# Mutating a nanobody against a PepSY domain-containing protein

The target is a PepSY domain-containing protein: MKKRYLLIIPVTIALLYISKDRMSMKHPKKVLDQTKQAYKDVTGSAINYTPEKIHKFGSITHVYRGMINTKTSTYEFIADCYSGELIDVFEIQPL

The starting nanobody, numbered sequentially rather than by an antibody scheme: EVQLVESGGGVVQPGGSLRLSCAASGFISDNASFYWYRQAAGIERELIASIFSPSFIQYVKSVKGRFTISRDNSENTMYLQMNSLRAEDTGLYYCATPGYSSRAGRLEKHWGQGTLVTVSS

Predicted starting complex, target first:
């Protein structure tokens, strides 16, 4: 009885914590909308809905990759899936 | 490390066609975007086409309607189909992709070595 409860309890608790952590990712559309607010005259945008893993400071984090077009340039960005904060922005094409 | 190898360049008459390939190796994301640049003699390297996704593709005016960029994720290969070639299309063609560098803490552009396209009569 104790052995069966111990096996059940750890697995159930781990599944609940994994599900809770996964539920904290922001939806890609929200991250894109947040990112667009930093730009004027946005003429187009896109975000990839599939998170990517990157290695940052010896740990793994998850990011969304996206693009913002403005009248003057095109930017590629990566943003943290959980906070929505920009990790980096790369200017591709100054107009 | 990401490595890019361009191929498919050659000599072609005006009005002809070429298909360039960019084979990518190393750790590269299925979500990575790709760019084609070209460099004519005495001119700075210029962006001519980009692909972020099948629905987000951009061209400069001088190639729009003549060139088509595409990507095959199953082969980690990007293509540039070049039609209706003109003398001014002559140059060295490079592919590039941005990759996240954990050492630099930012996106960095990785380049291939280039493939030469010569359009002459």
């Amino acid at each position: 009885m104790k052995k069966r409860y111990l096996l059940i309890i750890p697995v159930t608790i781990a599944l609940l914590y994994i599900s809770k952590d996964r539920m904290s990712m922001k939806h890609p559309k929200k991250v894109l909308d947040q990112t667009k607010q930093a730009y004027k005259d946005v003429t187009g945008s896109a975000i990839n809905y599939t998170p990517e893993k990157i290695h940052k400071f010896g740990s793994i984090t998850h990011v969304y990759r996206g693009m913002i077009n403005t009248k003057t340039s095109t930017y590629e960005f990566i943003a943290d899936c959980y906070s929505g904060e920009l990790i980096d922005v790369f200017e591709i094409q100054p107009l | 490390e990401v490595q890019l190898v361009e191929s498919g360049g050659g000599v072609v008459q005006p009005g002809g066609s070429l298909r360039l390939s960019c084979a990518a190796s190393g750790f590269i994301s299925d979500n990575a975007s790709f760019y084609w640049y070209r460099q004519a003699a005495g001119i700075e390297r210029e962006l001519i086409a980009s692909i972020f996704s099948p629905s987000f593709i951009q061209y400069v005016k001088s190639v729009k309607g003549r060139f088509t960029i595409s990507r095959d994720n199953s082969e980690n290969t990007m293509y540039l189909q070049m039609n209706s070639l003109r003398a001014e299309d002559t140059g060295l063609y490079y592919c590039a992709t941005p990759g996240y560098s954990s050492r630099a803490g930012r996106l960095e552009k990785h380049w291939g070595q280039g493939t030469l396209v010569t359009v002459s009569s």

Every structure and binding outcome here comes from prediction, and none is measured.

## 1. L107N

Q: Does L107N make the nanobody a weaker binder?

A: Yes, it is predicted to be weaker, so the starting design remains the template for further mutations. In the binder's CDR3 loop, L107 rests against target I78, D88 and F90, and its backbone hydrogen-bonds to D88. Asparagine keeps only F90, and binder S102 and K109 lose contacts too. A polar amide probably suits this greasy patch poorly.

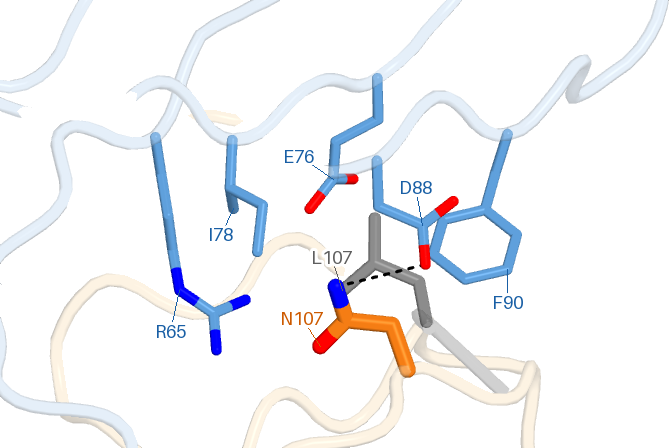
L107N, with the old side chain in gray, the new one in orange, and target R65, E76, I78, D88 and F90 in blue. Dashes in these pictures mark polar contacts in a single prediction; the text goes by what most predictions agree on, which may be fewer bonds.

## 2. P98G

Q: What should P98G do to target engagement?

A: Probably very little, and the template stays. The CDR3 proline leans on target E76, whereas glycine only grazes R65, E76 and F90. Binder Y100 and G105 gain hydrogen bonds to target H55 and K56, while binder S33 loses its bond to E76, so gains and losses may cancel.

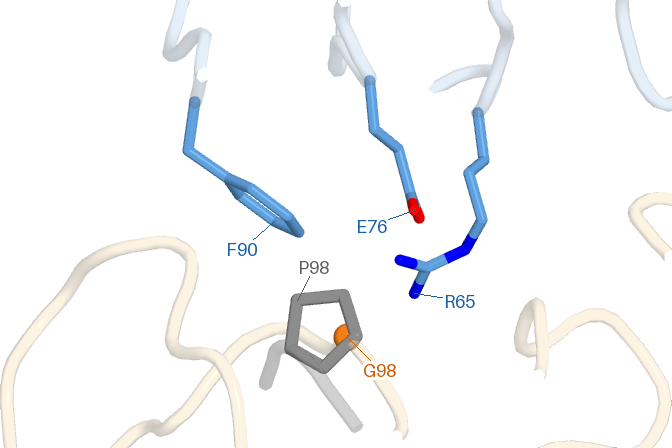
P98G beside target R65, E76 and F90.

## 3. N31R

Q: Does N31R weaken or strengthen binding?

A: Neither; predicted binding is steady, and N31 stays. This CDR1 asparagine touches target N48 and hydrogen-bonds to it. Arginine keeps the contact without the bond, suggesting that the bond is not essential.

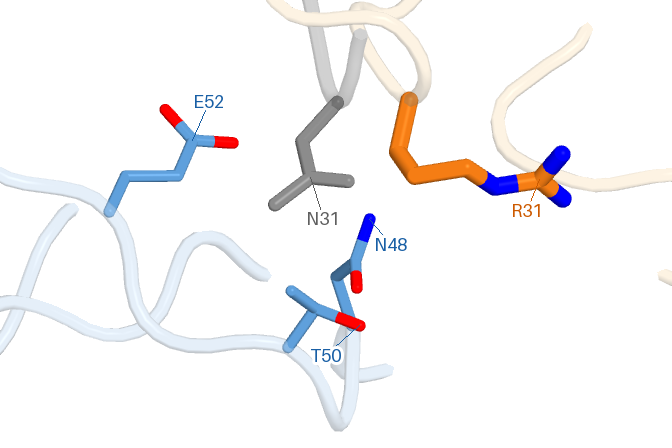
N31R with target N48, T50 and E52.

## 4. F52W

Q: Is the F52W mutant a weaker binder?

A: Yes, it is modelled as weaker and is dropped. In CDR2, F52 lies across target A46, I47, R65, G66 and M67. Tryptophan reaches E76 but gives up I47 and R65, and binder framework residue L47 leaves target Q93. The larger ring seems a poorer match for this surface.

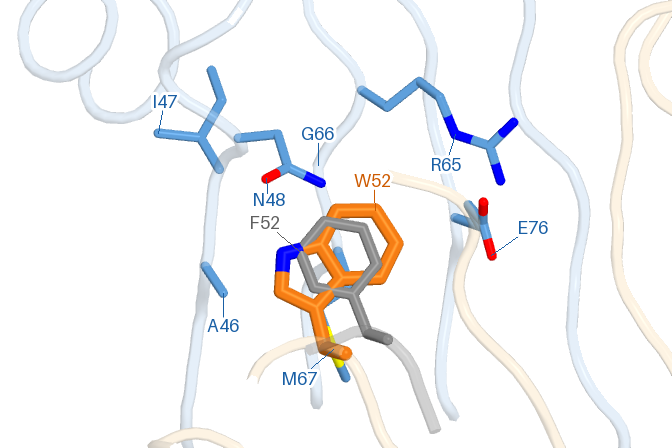
F52W among target A46, I47, R65, G66, M67 and E76.

## 5. Y35A/S102Y

Q: What is the likely consequence of Y35A/S102Y?

A: Probably weaker engagement, so neither mutation is kept. In CDR1, Y35 touches target M67 and I92 and hydrogen-bonds to E76, all of which alanine loses. In CDR3, tyrosine at 102 adds target I54 to the existing H55 contact. Binder residues 31 to 33 also gain contacts with target R65 and E76. This mutant cannot tell us which mutation is responsible.

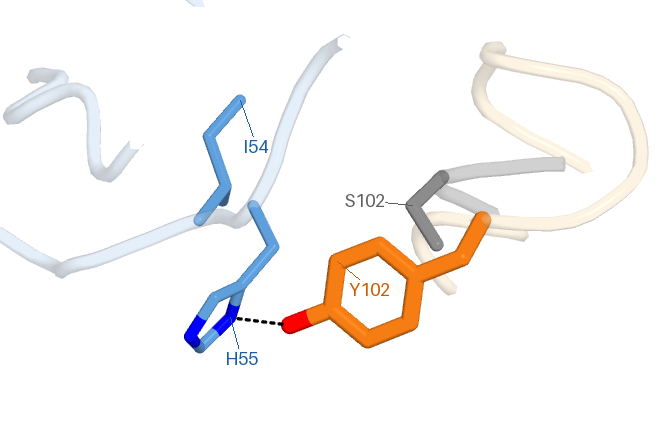
The S102Y half of the pair, with target I54 and H55.

## 6. S53N/S55D

Q: Does S53N/S55D loosen or tighten binding?

A: Neither, according to the prediction, and the template keeps both serines. These CDR2 positions make no lasting contact with the target before or after, which may be why even an added charge is tolerated.

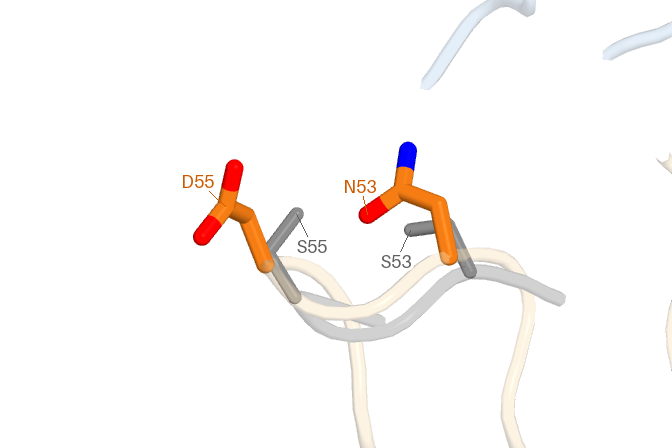
S53N/S55D, with no target residue near enough to draw.

## 7. G99V

Q: Would G99V make this a weaker binder?

A: No, it is in fact predicted to be stronger, and it becomes the template. Neither glycine nor valine at this CDR3 position holds a contact with the target. Next door, the backbone of binder P98 gains a hydrogen bond to target R65, while binder L47 leaves target Q93. Valine restricts a backbone more than glycine does, so it may steady a useful loop shape.

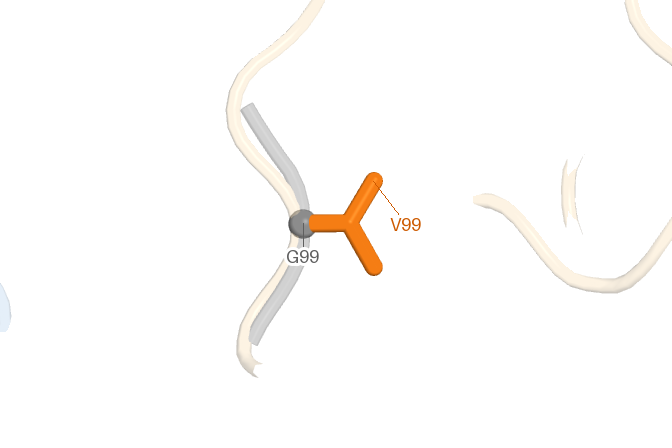
G99V, with no target residue within drawing range.

## 8. Y100Q

Q: How should Y100Q affect target engagement?

A: It probably weakens it, so Y100 stays. The CDR3 tyrosine lies against target I54 and I78. Glutamine keeps I54 and hydrogen-bonds to the target H55 backbone, but loses I78. The bond from binder P98 to target R65 also goes. A new salt bridge between binder R106 and target D88 apparently cannot make up the difference.

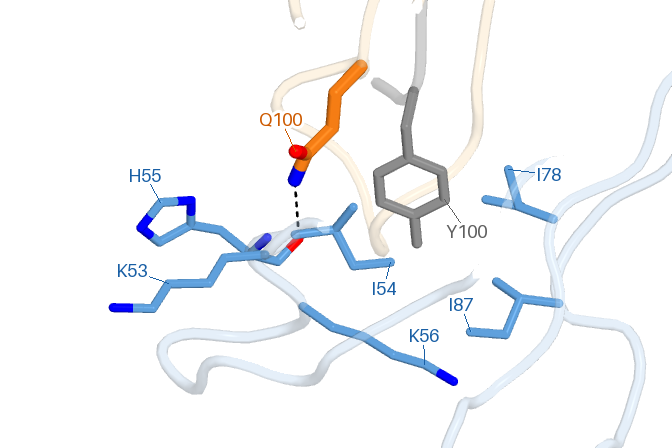
Y100Q near target I54, H55, K56 and I78.

## 9. Y100F

Q: Does Y100F weaken or strengthen binding?

A: Neither; computed binding holds level, and the template is unchanged. Phenylalanine preserves the contacts with target I54 and I78 and adds K56. Set beside the glutamine result, this suggests that the ring matters and the hydroxyl is optional.

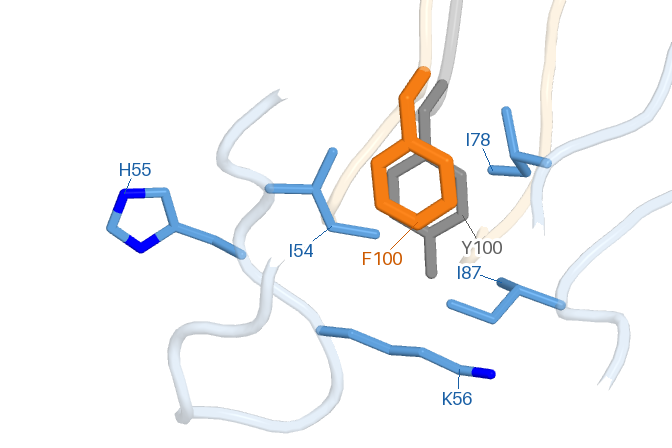
Y100F with target I54, K56 and I78.

## 10. Q58G

Q: Does Q58G leave the nanobody a weaker binder?

A: No, it is predicted to be about equivalent, and Q58 stays. In the template, this CDR2 glutamine hydrogen-bonds to target N69 and touches L95. Glycine merely brushes L95, so those interactions seem to contribute little overall.

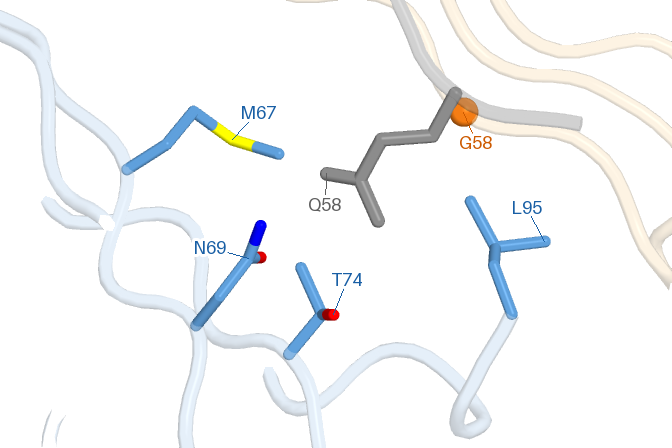
Q58G beside target M67, N69, T74 and L95.

## 11. S29N

Q: What can we expect from S29N?

A: Probably no change in engagement, so it is not carried forward. The CDR1 serine touches target E52 in the current template, and asparagine adds a hydrogen bond to it. Such a bond may gain little when both partners could bond to water instead.

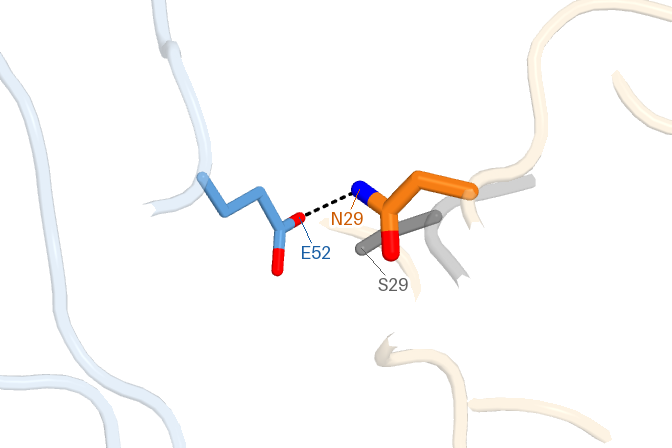
S29N next to target E52.

## 12. F52Y

Q: Does F52Y strengthen binding or weaken it?

A: It weakens predicted binding, and F52 stays. Tyrosine hydrogen-bonds to the backbones of target N48 and R65 and still touches A46, G66 and M67, but loses phenylalanine's close fit against I47, N48 and R65. As with tryptophan, extra atoms seem to disturb how the ring sits.

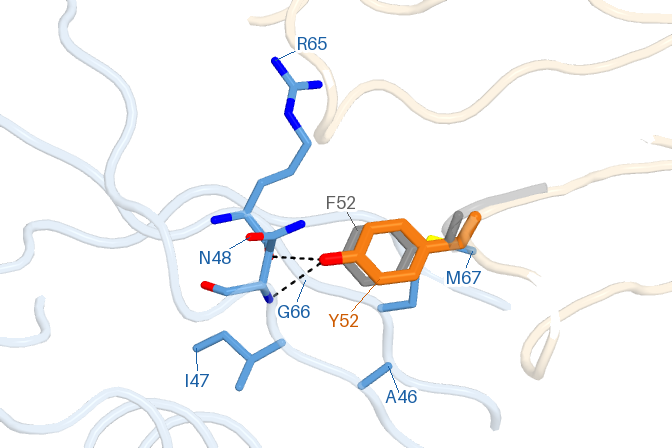
F52Y among target A46, I47, N48, R65, G66 and M67.

## 13. Y100G

Q: Is the Y100G mutant a weaker binder?

A: Yes, it is expected to be weaker and is discarded. Without a side chain, binder position 100 loses target I54 and I78. Farther away, binder N31 loses a hydrogen bond to target T50, and binder F56 parts from target G44 and N69. The ring may therefore help seat the whole nanobody.

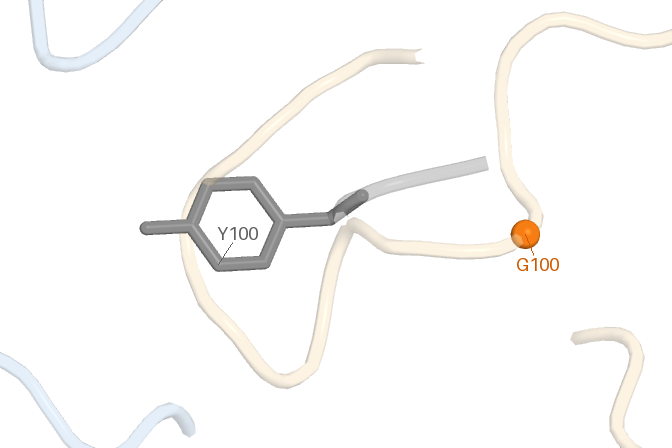
Y100G, with the old binder laid onto the new pose and no target residue close enough to draw.

## 14. K109L

Q: What should K109L do to target engagement?

A: Probably strengthen it, and K109L joins G99V in the template. Both lysine and leucine at this CDR3 position sit against target F90, so the contacts alone do not explain the gain. Plausibly, a branched hydrocarbon suits that ring's surroundings better than a flexible, charged side chain.

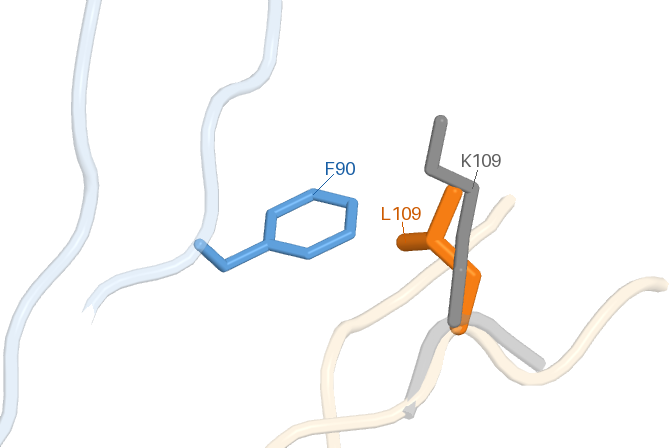
K109L against target F90.

## 15. S102Y

Q: Does S102Y alone weaken or strengthen binding?

A: It weakens modelled binding, so S102 stays. Serine only skims target H55 here, while tyrosine makes fuller contact, and binder L47 loses target I92. The contacts offer no clear cause, though the bulk may shift the fit. S102Y could thus have contributed to the result of mutant 5, albeit on a different template.

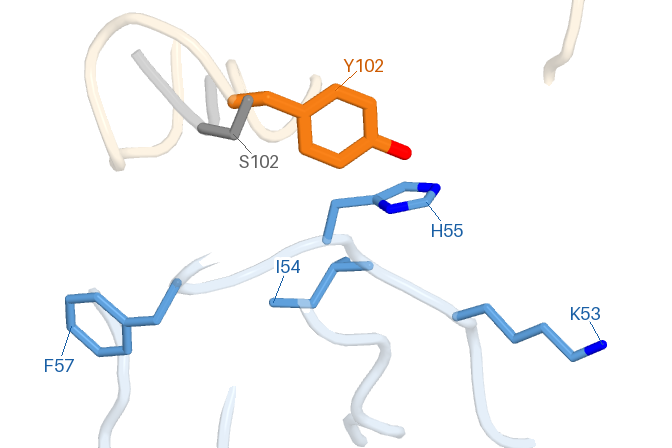
S102Y near target K53, I54, H55 and F57.

## 16. Y35N/P98I

Q: Would Y35N/P98I make this a weaker binder?

A: No, it is predicted to be stronger, and both mutations enter the template. Asparagine at 35 gives up tyrosine's hydrogen bond to target E76 and hardly reaches I92. Isoleucine at 98 keeps the backbone bond to target R65 and the E76 contact, and extends to F90 and I92.

Binder N31 and A32 also settle against target R65, and the binder S33 backbone bonds to target E76, as happens when Y35 shrinks in mutant 5. Added hydrophobic contact and a resettled CDR1 may both help, but neither mutation can claim the gain alone.

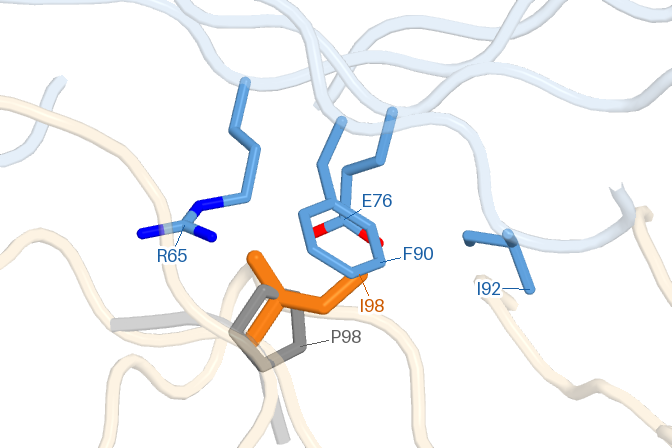
The P98I half of the pair, with target R65, E76, F90 and I92.

## 17. I98A

Q: What is the likely consequence of I98A?

A: Probably weaker engagement, so I98 stays. Alanine retains the backbone bond to target R65 but falls short of E76, F90 and I92, and binder L107 loses target V89. Since removing proline in mutant 2 changes little, the value here seems to lie in isoleucine's extra hydrophobic reach.

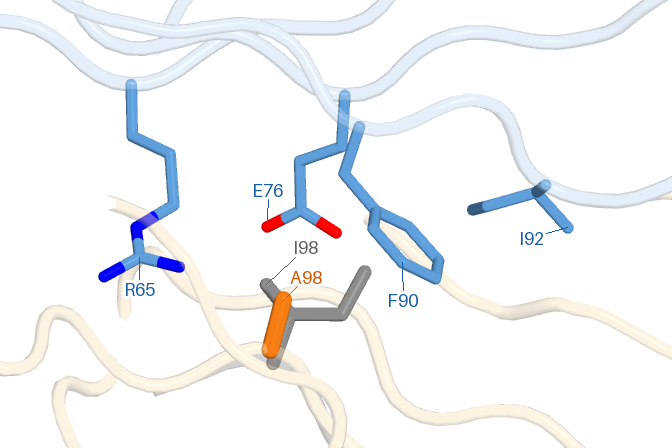
I98A with target R65, E76, F90 and I92.

## 18. L107Q

Q: Does L107Q weaken or strengthen binding?

A: It weakens predicted binding, and L107 stays. Leucine now touches target F77, I78, D88, V89 and F90. Glutamine trades F77, V89 and F90 for hydrogen bonds to target R65 and the E76 backbone, while binder I98 loses its own bond to R65. As with asparagine, an amide appears to be a poor substitute for hydrophobic contact.

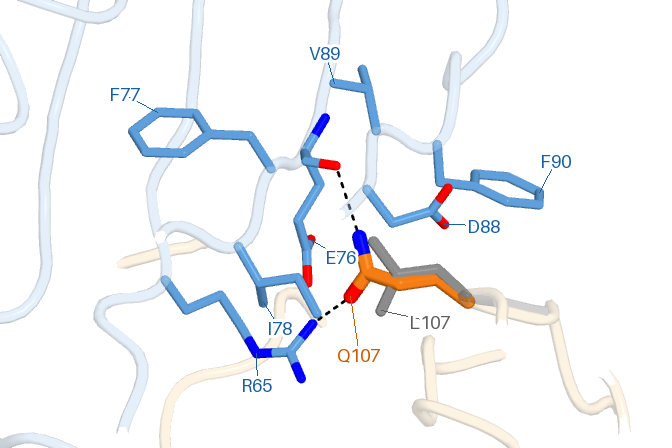
L107Q among target R65, E76, F77, I78, D88, V89 and F90.

## The final design and what this target wants

The best design is mutant 16, which carries Y35N/P98I/G99V/K109L and is predicted to bind far better than the starting nanobody.

Its sequence: EVQLVESGGGVVQPGGSLRLSCAASGFISDNASFNWYRQAAGIERELIASIFSPSFIQYVKSVKGRFTISRDNSENTMYLQMNSLRAEDTGLYYCATIVYSSRAGRLELHWGQGTLVTVSS

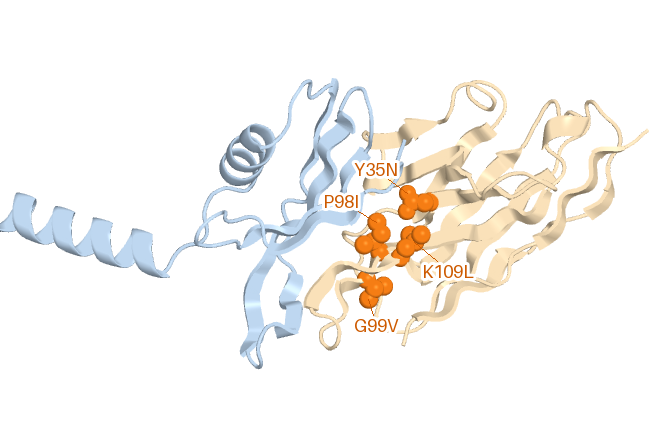
The final complex, with the target in pale blue, the binder in pale orange, and the side chains that differ from the start as orange spheres.

The predictions favor a hydrophobic CDR3 against the target's strands. Binder I98, L107 and L109 gather around target F90, with I98 also reaching target I92 and L107 reaching target I78. Binder position 100 wants an aromatic ring, either tyrosine or phenylalanine, over target I54 and I78. Valine is favored over glycine at binder position 99, perhaps for loop shape.

In CDR2, the predictions prefer F52 to tryptophan or tyrosine over target A46, G66 and M67. Binder F56 covers the adjoining surface, though no mutant tests it. CDR1 supplies polar contacts with target N48, E52 and E76, and its N35 is favored in company with I98 but untested alone. Binder positions 29, 31, 53, 55 and 58 tolerate the mutations tried.

On the binder, the predictions argue against amides at 100 or 107, shrinking I98 or Y100 to a tiny residue, enlarging F52, and placing tyrosine at 102. At 52, 100 and 107 alike, they favor keeping a close hydrophobic fit over exchanging it for new hydrogen bonds.